Mutating a nanobody against a RelE/ParE family toxin

An aspartate sat among the hydrophobic side chains of a target helix, the only acidic residue in the binding site. The target was a type II toxin-antitoxin system RelE/ParE family toxin from Nitrospirillum amazonense, and the binder was a nanobody. Structures, and every judgment of whether binding rose, fell or held, came from computation rather than measurement.

Target sequence: MLNLYFLPVAQSEIEAARQWYDDQLPDLGTRFLIAVDGVLARIQENPQQFPVVRAVSRRAIINGFPYALYFKVSGGNVYVTGCVHMRRHPRRWRR

Starting nanobody: EVQLVESGGGLVQAGGSLRLSCVASGINFELATLAWYRQPPGNERDWVATIKFFTTEYADSVKGRFTVSRDNAKNTLYLQMNSLEPEDTATYYCWDSKNKIWGQGTLVTVSS

This is the structural model for those sequences.
């Protein structure tokens, strides 16, 4: 398995999404984080199963939620660069 | 090289509390999926708890009594054990799933 790192913006985006879901329903933010952890395990095991979407950035859809994780592989490491709502993705994707 | 070193084991009376530590070296201090296992005398290792990137999981037998946490600045995994029972007597090991490495273990004895 590769080492996996989070850019600060990705951490903030994950926390913002978690908080937003908790505000909608009790425990929904926890379910979001469980789904995020599931996708991270798959990325760490085999990052190449996820498609390249721009340059070196790959996208992994978070199962059950309209969010995707963005990441790149560099120097034998995985860098998680963002966690973005897919409806807003085309205009705000810089990762 | 990856090394995991457990500490904090000892003798404690039933109903008591104990905090175990696992200091990891040679791994990425922020991002390991780490676990606690325990091996009762004469038995196989049993899973106790896992800490992932954002969530934790516990075996049913320890839910509500044990809490796993980590301090990334110190590269240390913790297991807080409360309301200990004689059945919790075991050698406790930390496990790094990425590198497939065990620590040496720390013995916890819970007396009645």
């Amino acid at each position: 398995m590769l080492n996996l790192y989070f850019l600060p913006v990705a951490q903030s985006e994950i926390e913002a999404a978690r908080q937003w879901y908790d505000d909608q329903l009790p425990d929904l933010g926890t379910r979001f984080l469980i789904a995020v952890d599931g996708v991270l395990a798959r990325i760490q095991e085999n990052p190449q199963q996820f498609p390249v979407v721009r340059a070196v950035s790959r996208r992994a859809i978070i199962n059950g939620f309209p969010y995707a994780l963005y990441f790149k592989v560099s120097g034998g490491n995985v860098y998680v660069t963002g966690c973005v709502h897919m409806r807003r993705h085309p205009r705000r994707w810089r990762r | 090289e990856v090394q995991l070193v457990e500490s904090g084991g000892g003798l404690v009376q039933a109903g008591g509390s104990l905090r175990l530590s696992c200091v990891a070296s040679g791994i990425n201090f922020e991002l390991a999926t780490l676990a606690w296992y325990r091996q009762p005398p004469g038995n196989e290792r049993d899973w106790v708890a896992t800490i992932k990137f954002f969530t934790t999981e516990y075996a049913d037998s320890v839910k509500g009594r044990f809490t796993v946490s980590r301090d990334n600045a110190k590269n240390t995994l913790y297991l807080q054990m409360n309301s200990l029972e004689p059945e919790d007597t075991a050698t406790y090991y930390c496990w790094d799933s990425k590198n497939k490495i065990w620590g040496q273990g720390t013995l916890v004895t819970v007396s009645s």

Numbering ran sequentially along each chain, without an antibody scheme. The nanobody's CDR2 residues K52, F53, F54 and T55 gathered around the target's aspartate, D37. In CDR1, N28 and L31 lay against the target strand spanning L4 to F6, while K98 in CDR3 reached the target's N-terminus. Each variant was made from, and compared with, the best design so far, called the working design.

1. The variant with F to T at position 53 and F to E at position 54 was predicted to be a greatly impaired binder. F53 had rested on the target's L40, and F54 among F6, I14, L33, V36, D37 and L40. No reliable binding pose emerged, plausibly because both rings were gone and a negative charge faced hydrophobic surface beside D37.

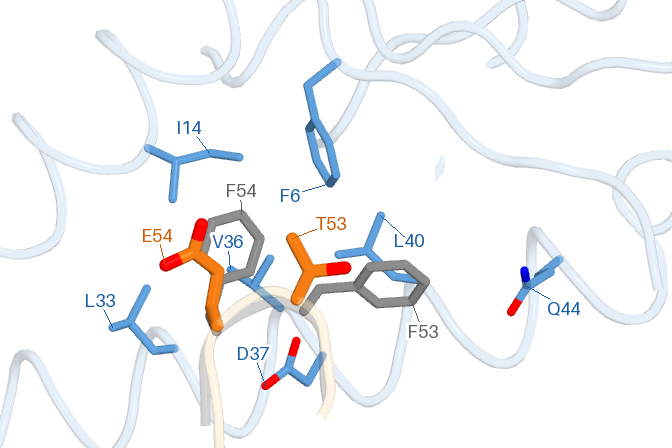
Positions 53 (F to T) and 54 (F to E) are overlaid on the earlier pose near F6, L33, D37 and L40, with old side chains gray, new ones orange and target residues blue. The close-ups each come from a single predicted structure, whose polar contacts are dashed; only those that persist from model to model count as bonds in the text.

2. The binder was changed by F to W at position 54, and severe impairment was the predicted result. The complex could not be modelled with confidence. Tryptophan remained aromatic but was probably too bulky for the space phenylalanine had filled.

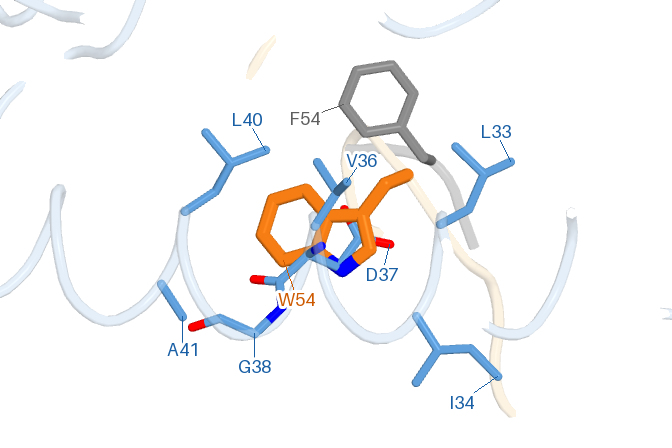
F to W at position 54 is overlaid on the earlier pose near L33, V36, D37 and L40.

3. Grafting T to K at position 55 and K to Y at position 98 onto the working design greatly loosened its predicted grip. T55 had hydrogen-bonded to the target's D37, and K98 to N3. Lysine might have seemed a natural partner for aspartate, but no convincing pose was found, and neither mutation could be blamed alone.

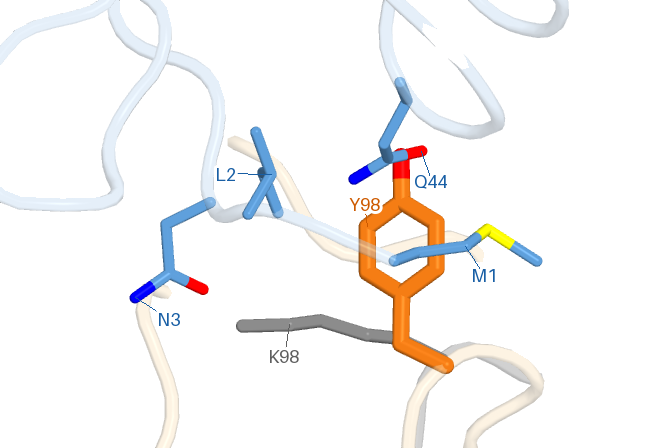
K to Y at position 98 is overlaid on the earlier pose near M1, L2 and N3.

4. With N to I at position 28 and L to I at position 31, affinity was expected to fall sharply. N28 had hydrogen-bonded to the target's Y5, which isoleucine's side chain could not do, and L31 had covered L4, Y5 and F6. The variant's placement was uncertain, leaving the cause open.

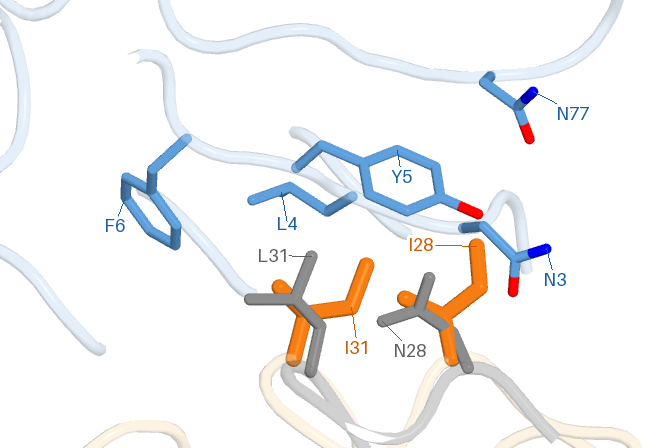
N to I at position 28 and L to I at position 31 are overlaid on the earlier pose near L4, Y5 and F6.

5. In silico, L to S at position 31 with K to G at position 52 lowered affinity greatly. Both side chains shrank, one beside the target strand and the other beside D37. Lost packing was a possible cause, though no dependable pose was available to show it.

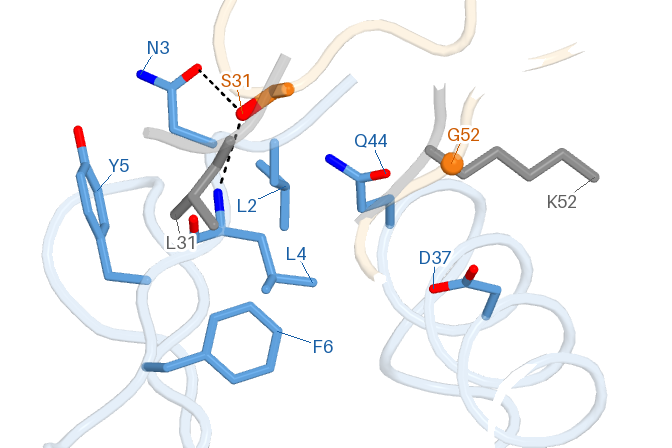
L to S at position 31 and K to G at position 52 appear with L4, Y5, F6 and D37.

6. When N to V at position 28 and T to K at position 55 were introduced, predicted binding was much weakened. No settled pose emerged. The mutations removed the side chains that had hydrogen-bonded to the target's Y5 and D37, and either loss might have mattered.

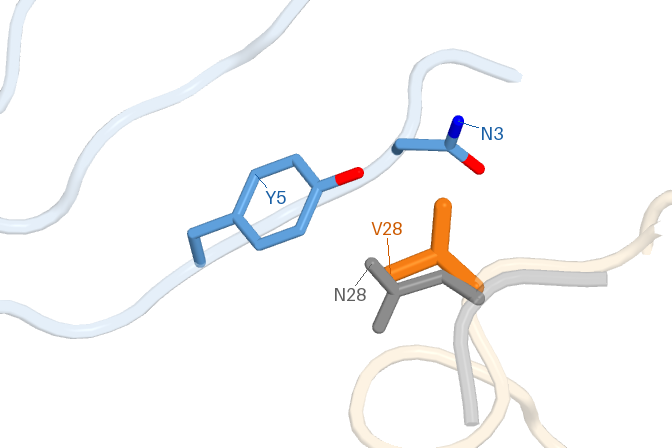
N to V at position 28 is overlaid on the earlier pose near N3 and Y5.

7. The variant with F to G at position 29 and L to T at position 31 was predicted to be an improved binder. F29 had made no lasting contact, and G29 only grazed the target's Y5. T31 brushed L4 and F6, where leucine had packed firmly, while the binder's F53 gained packing against F6. A less bulky CDR1 may have let CDR2 settle better. Both mutations entered the working design.

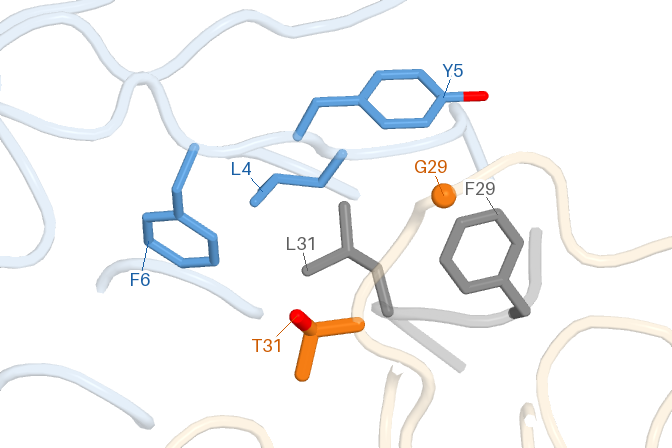
F to G at position 29 and L to T at position 31 appear with L4, Y5 and F6.

8. The binder was changed by F to G at position 54, and a large predicted loss of binding followed. Glycine left nothing to fill the hydrophobic patch between the target's F6, I14 and helical residues such as L33, and no credible pose remained. Both larger and smaller residues had now fared badly here, suggesting a close fit.

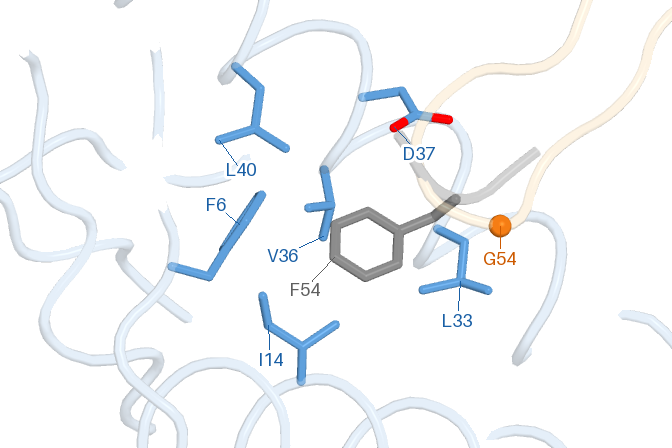
F to G at position 54 is overlaid on the earlier pose near F6, I14, L33, V36 and L40.

9. Grafting E to N at position 30 onto the working design left its predicted grip about the same. E30 had leaned on the target's Y5, whereas asparagine only skimmed L4 and Y5. The glutamate apparently contributed little, and the mutation was not kept.

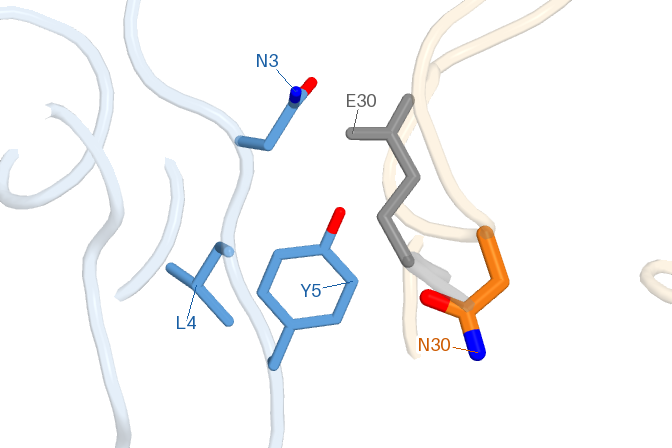
E to N at position 30 appears with N3, L4 and Y5.

10. With E to G at position 30 and A to H at position 32, affinity was expected to increase. G30 traded packing on the target's Y5 for faint contact with L4 and Y5, and H32 just reached Q44, where alanine had made no steady contact. Between them, T31 gained a backbone-to-backbone hydrogen bond with L4 and a backbone hydrogen bond to Q44. Glycine's flexibility may have helped, but neither mutation was tested alone. Both were carried forward.

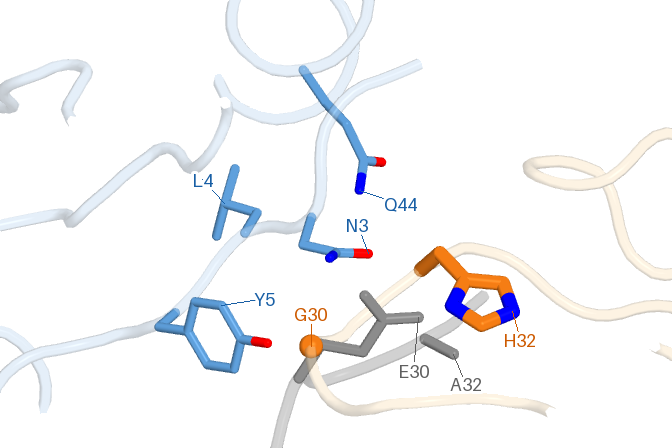
E to G at position 30 and A to H at position 32 appear with L4, Y5 and Q44.

11. In silico, G to D at position 29 with K to D at position 52 cut affinity sharply. G29 had lightly touched the target's N3 and Y5, and K52 had lain against D37. The pose became unreliable, perhaps because an aspartate at 52 repelled D37, although losing the glycine could also have mattered.

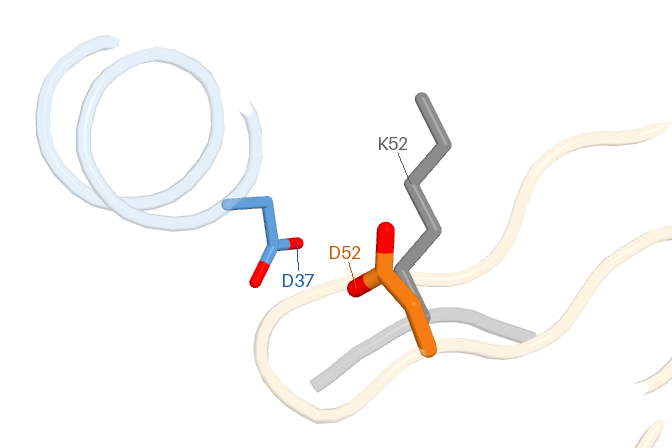
K to D at position 52 is overlaid on the earlier pose beside D37.

12. When T to W at position 31 and K to N at position 52 were introduced, modelled binding was greatly weakened. No trustworthy pose was obtained. Tryptophan may have crowded the close approach by which T31 bonded to the target's L4, while asparagine removed the positive charge beside D37.

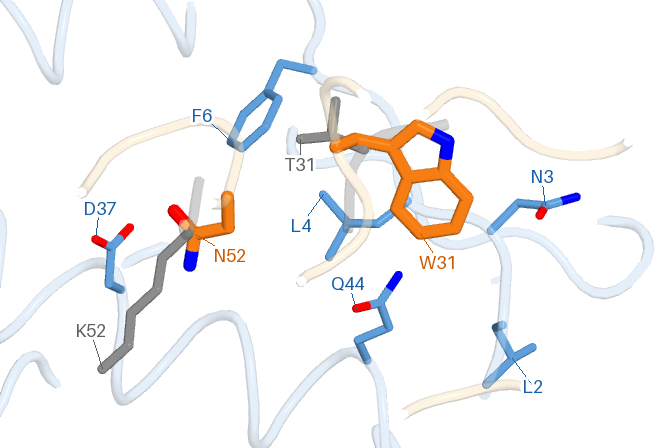
T to W at position 31 and K to N at position 52 are overlaid on the earlier pose near L4, F6, D37 and Q44.

13. The variant with F to I at position 53 was predicted to be an impaired binder. Isoleucine still packed against the target's L4, F6 and L40, but the backbone hydrogen bond to D37 disappeared, as did T55's packing on D37. Hydrophobicity alone seemed insufficient, and a flat ring probably fitted better than a branched chain.

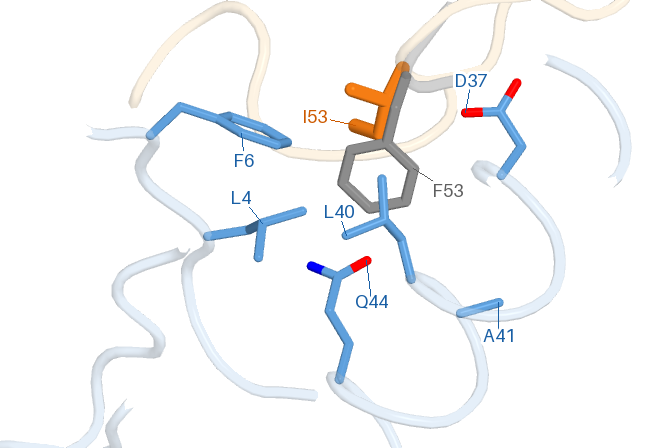
F to I at position 53 appears with L4, F6, D37 and L40.

14. The binder was changed by K to L at position 52 and F to A at position 53, with heavy impairment predicted. The pair removed the charge beside the target's D37 and the ring against L4, F6 and L40. Either could have explained the lack of a well-defined pose.

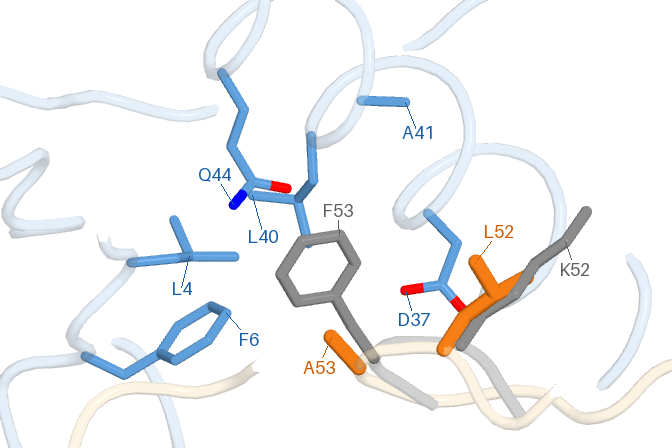
K to L at position 52 and F to A at position 53 appear with L4, F6, D37 and L40.

15. Grafting K to D at position 52 and K to T at position 98 onto the working design greatly loosened its computed grip. An acid again replaced the lysine beside the target's D37, and threonine was perhaps too short to reach M1 and N3 as K98 had. The variant could not be placed reliably.

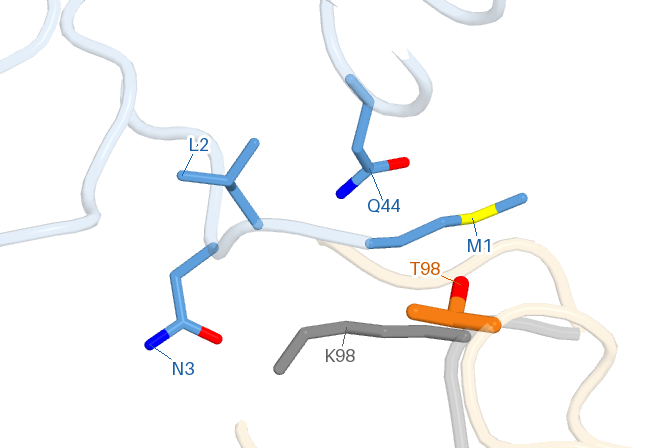
K to T at position 98 is overlaid on the earlier pose near M1, L2 and N3.

16. With K to Y at position 52 and F to N at position 53, affinity was expected to drop steeply. Y52 still packed on the target's D37, and N53 added a hydrogen bond to it, but lost L4 and F6. The binder's T31 lost its bond to Q44, and T55 and K98 lost some packing, although N28 gained a backbone hydrogen bond to Y5. The new polar contacts apparently could not make up for the losses.

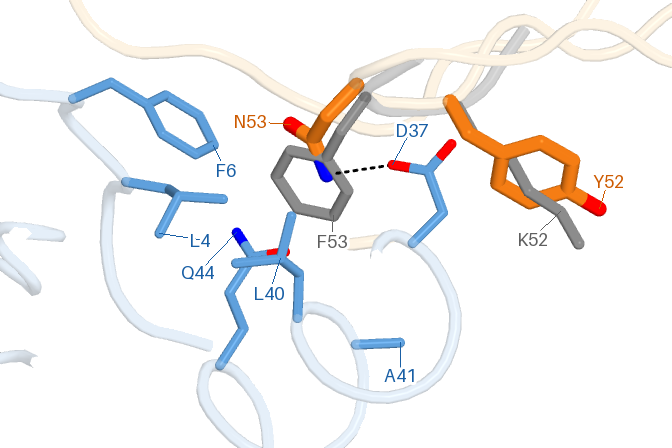
K to Y at position 52 and F to N at position 53 appear with L4, F6, D37 and L40.

17. In silico, T to F at position 55 lowered affinity greatly. Phenylalanine kept contact with the target's I34 and the backbone bond to D37, but lost threonine's side-chain hydrogen bond to D37 and its packing on L33 and D37. New contacts, from G30 to Y5 and from F53 to D37 and A41, did not compensate. This position appeared to suit a small hydroxyl-bearing residue.

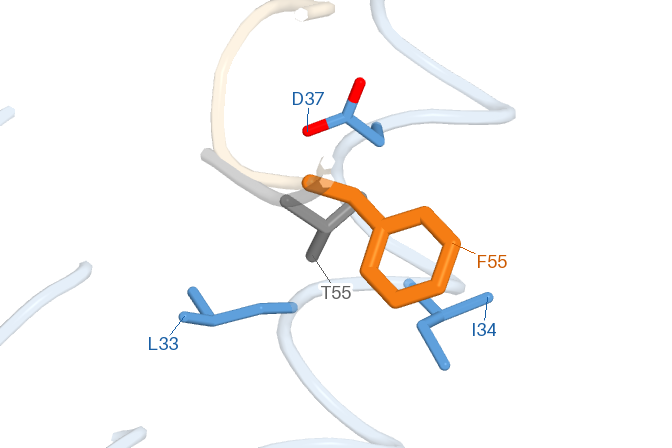
T to F at position 55 appears with L33, I34 and D37.

18. When F to Y at position 53 was introduced, predicted binding improved. The ring stayed against the target's L4, F6 and L40, added packing on D37, A41 and Q44, and hydrogen-bonded to Q44, presumably through its hydroxyl. These gains seemed to outweigh the loss of this position's backbone bond to D37, and the mutation was kept.

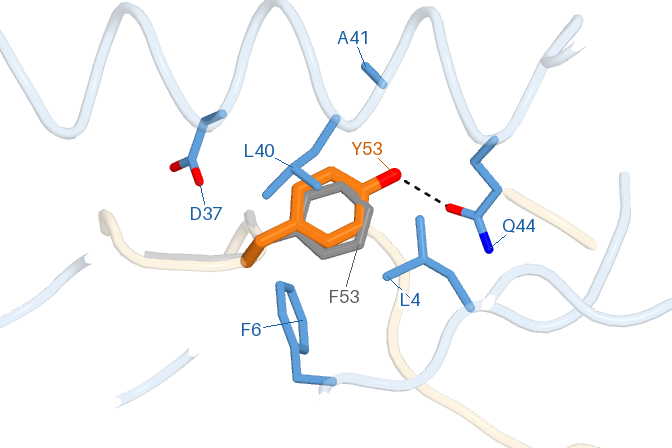
F to Y at position 53 appears with L4, F6, L40, A41 and Q44.

Variant 18 was the best design overall, with a confidently modelled interface and far better predicted binding than the start. It carried G29, G30, T31, H32 and Y53.

Final nanobody: EVQLVESGGGLVQAGGSLRLSCVASGINGGTHTLAWYRQPPGNERDWVATIKYFTTEYADSVKGRFTVSRDNAKNTLYLQMNSLEPEDTATYYCWDSKNKIWGQGTLVTVSS

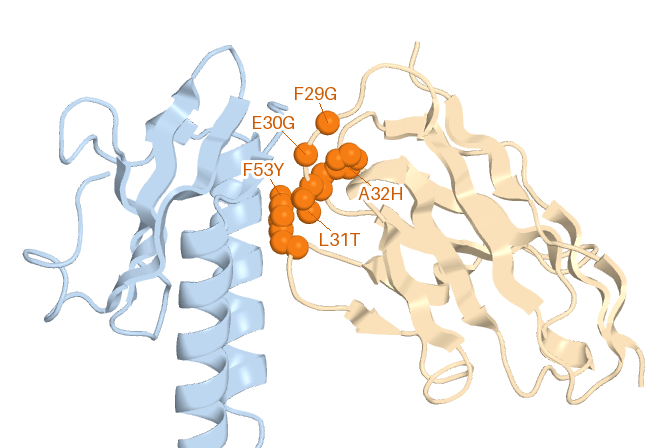
The final complex shows the target in pale blue and the binder in pale orange, with side chains that differ from the start as orange spheres.

The predictions favored a binder anchored by CDR2. Position 54 needed phenylalanine against the target's F6, I14, L33, V36 and L40. Position 53 preferred an aromatic ring, ideally tyrosine reaching Q44, and position 55 suited threonine, hydrogen-bonded to D37. In CDR1, they favored glycines at 29 and 30, adopted along with H32 and a compact T31 whose backbone paired with the target's L4. Lysines at 52, beside D37, and 98, bonded to N3, were best retained, though neither was mutated alone. The changes to avoid were a larger, smaller or charged residue at 54, loss of the ring at 53, bulk at 55 and, more tentatively, acidic side chains facing D37.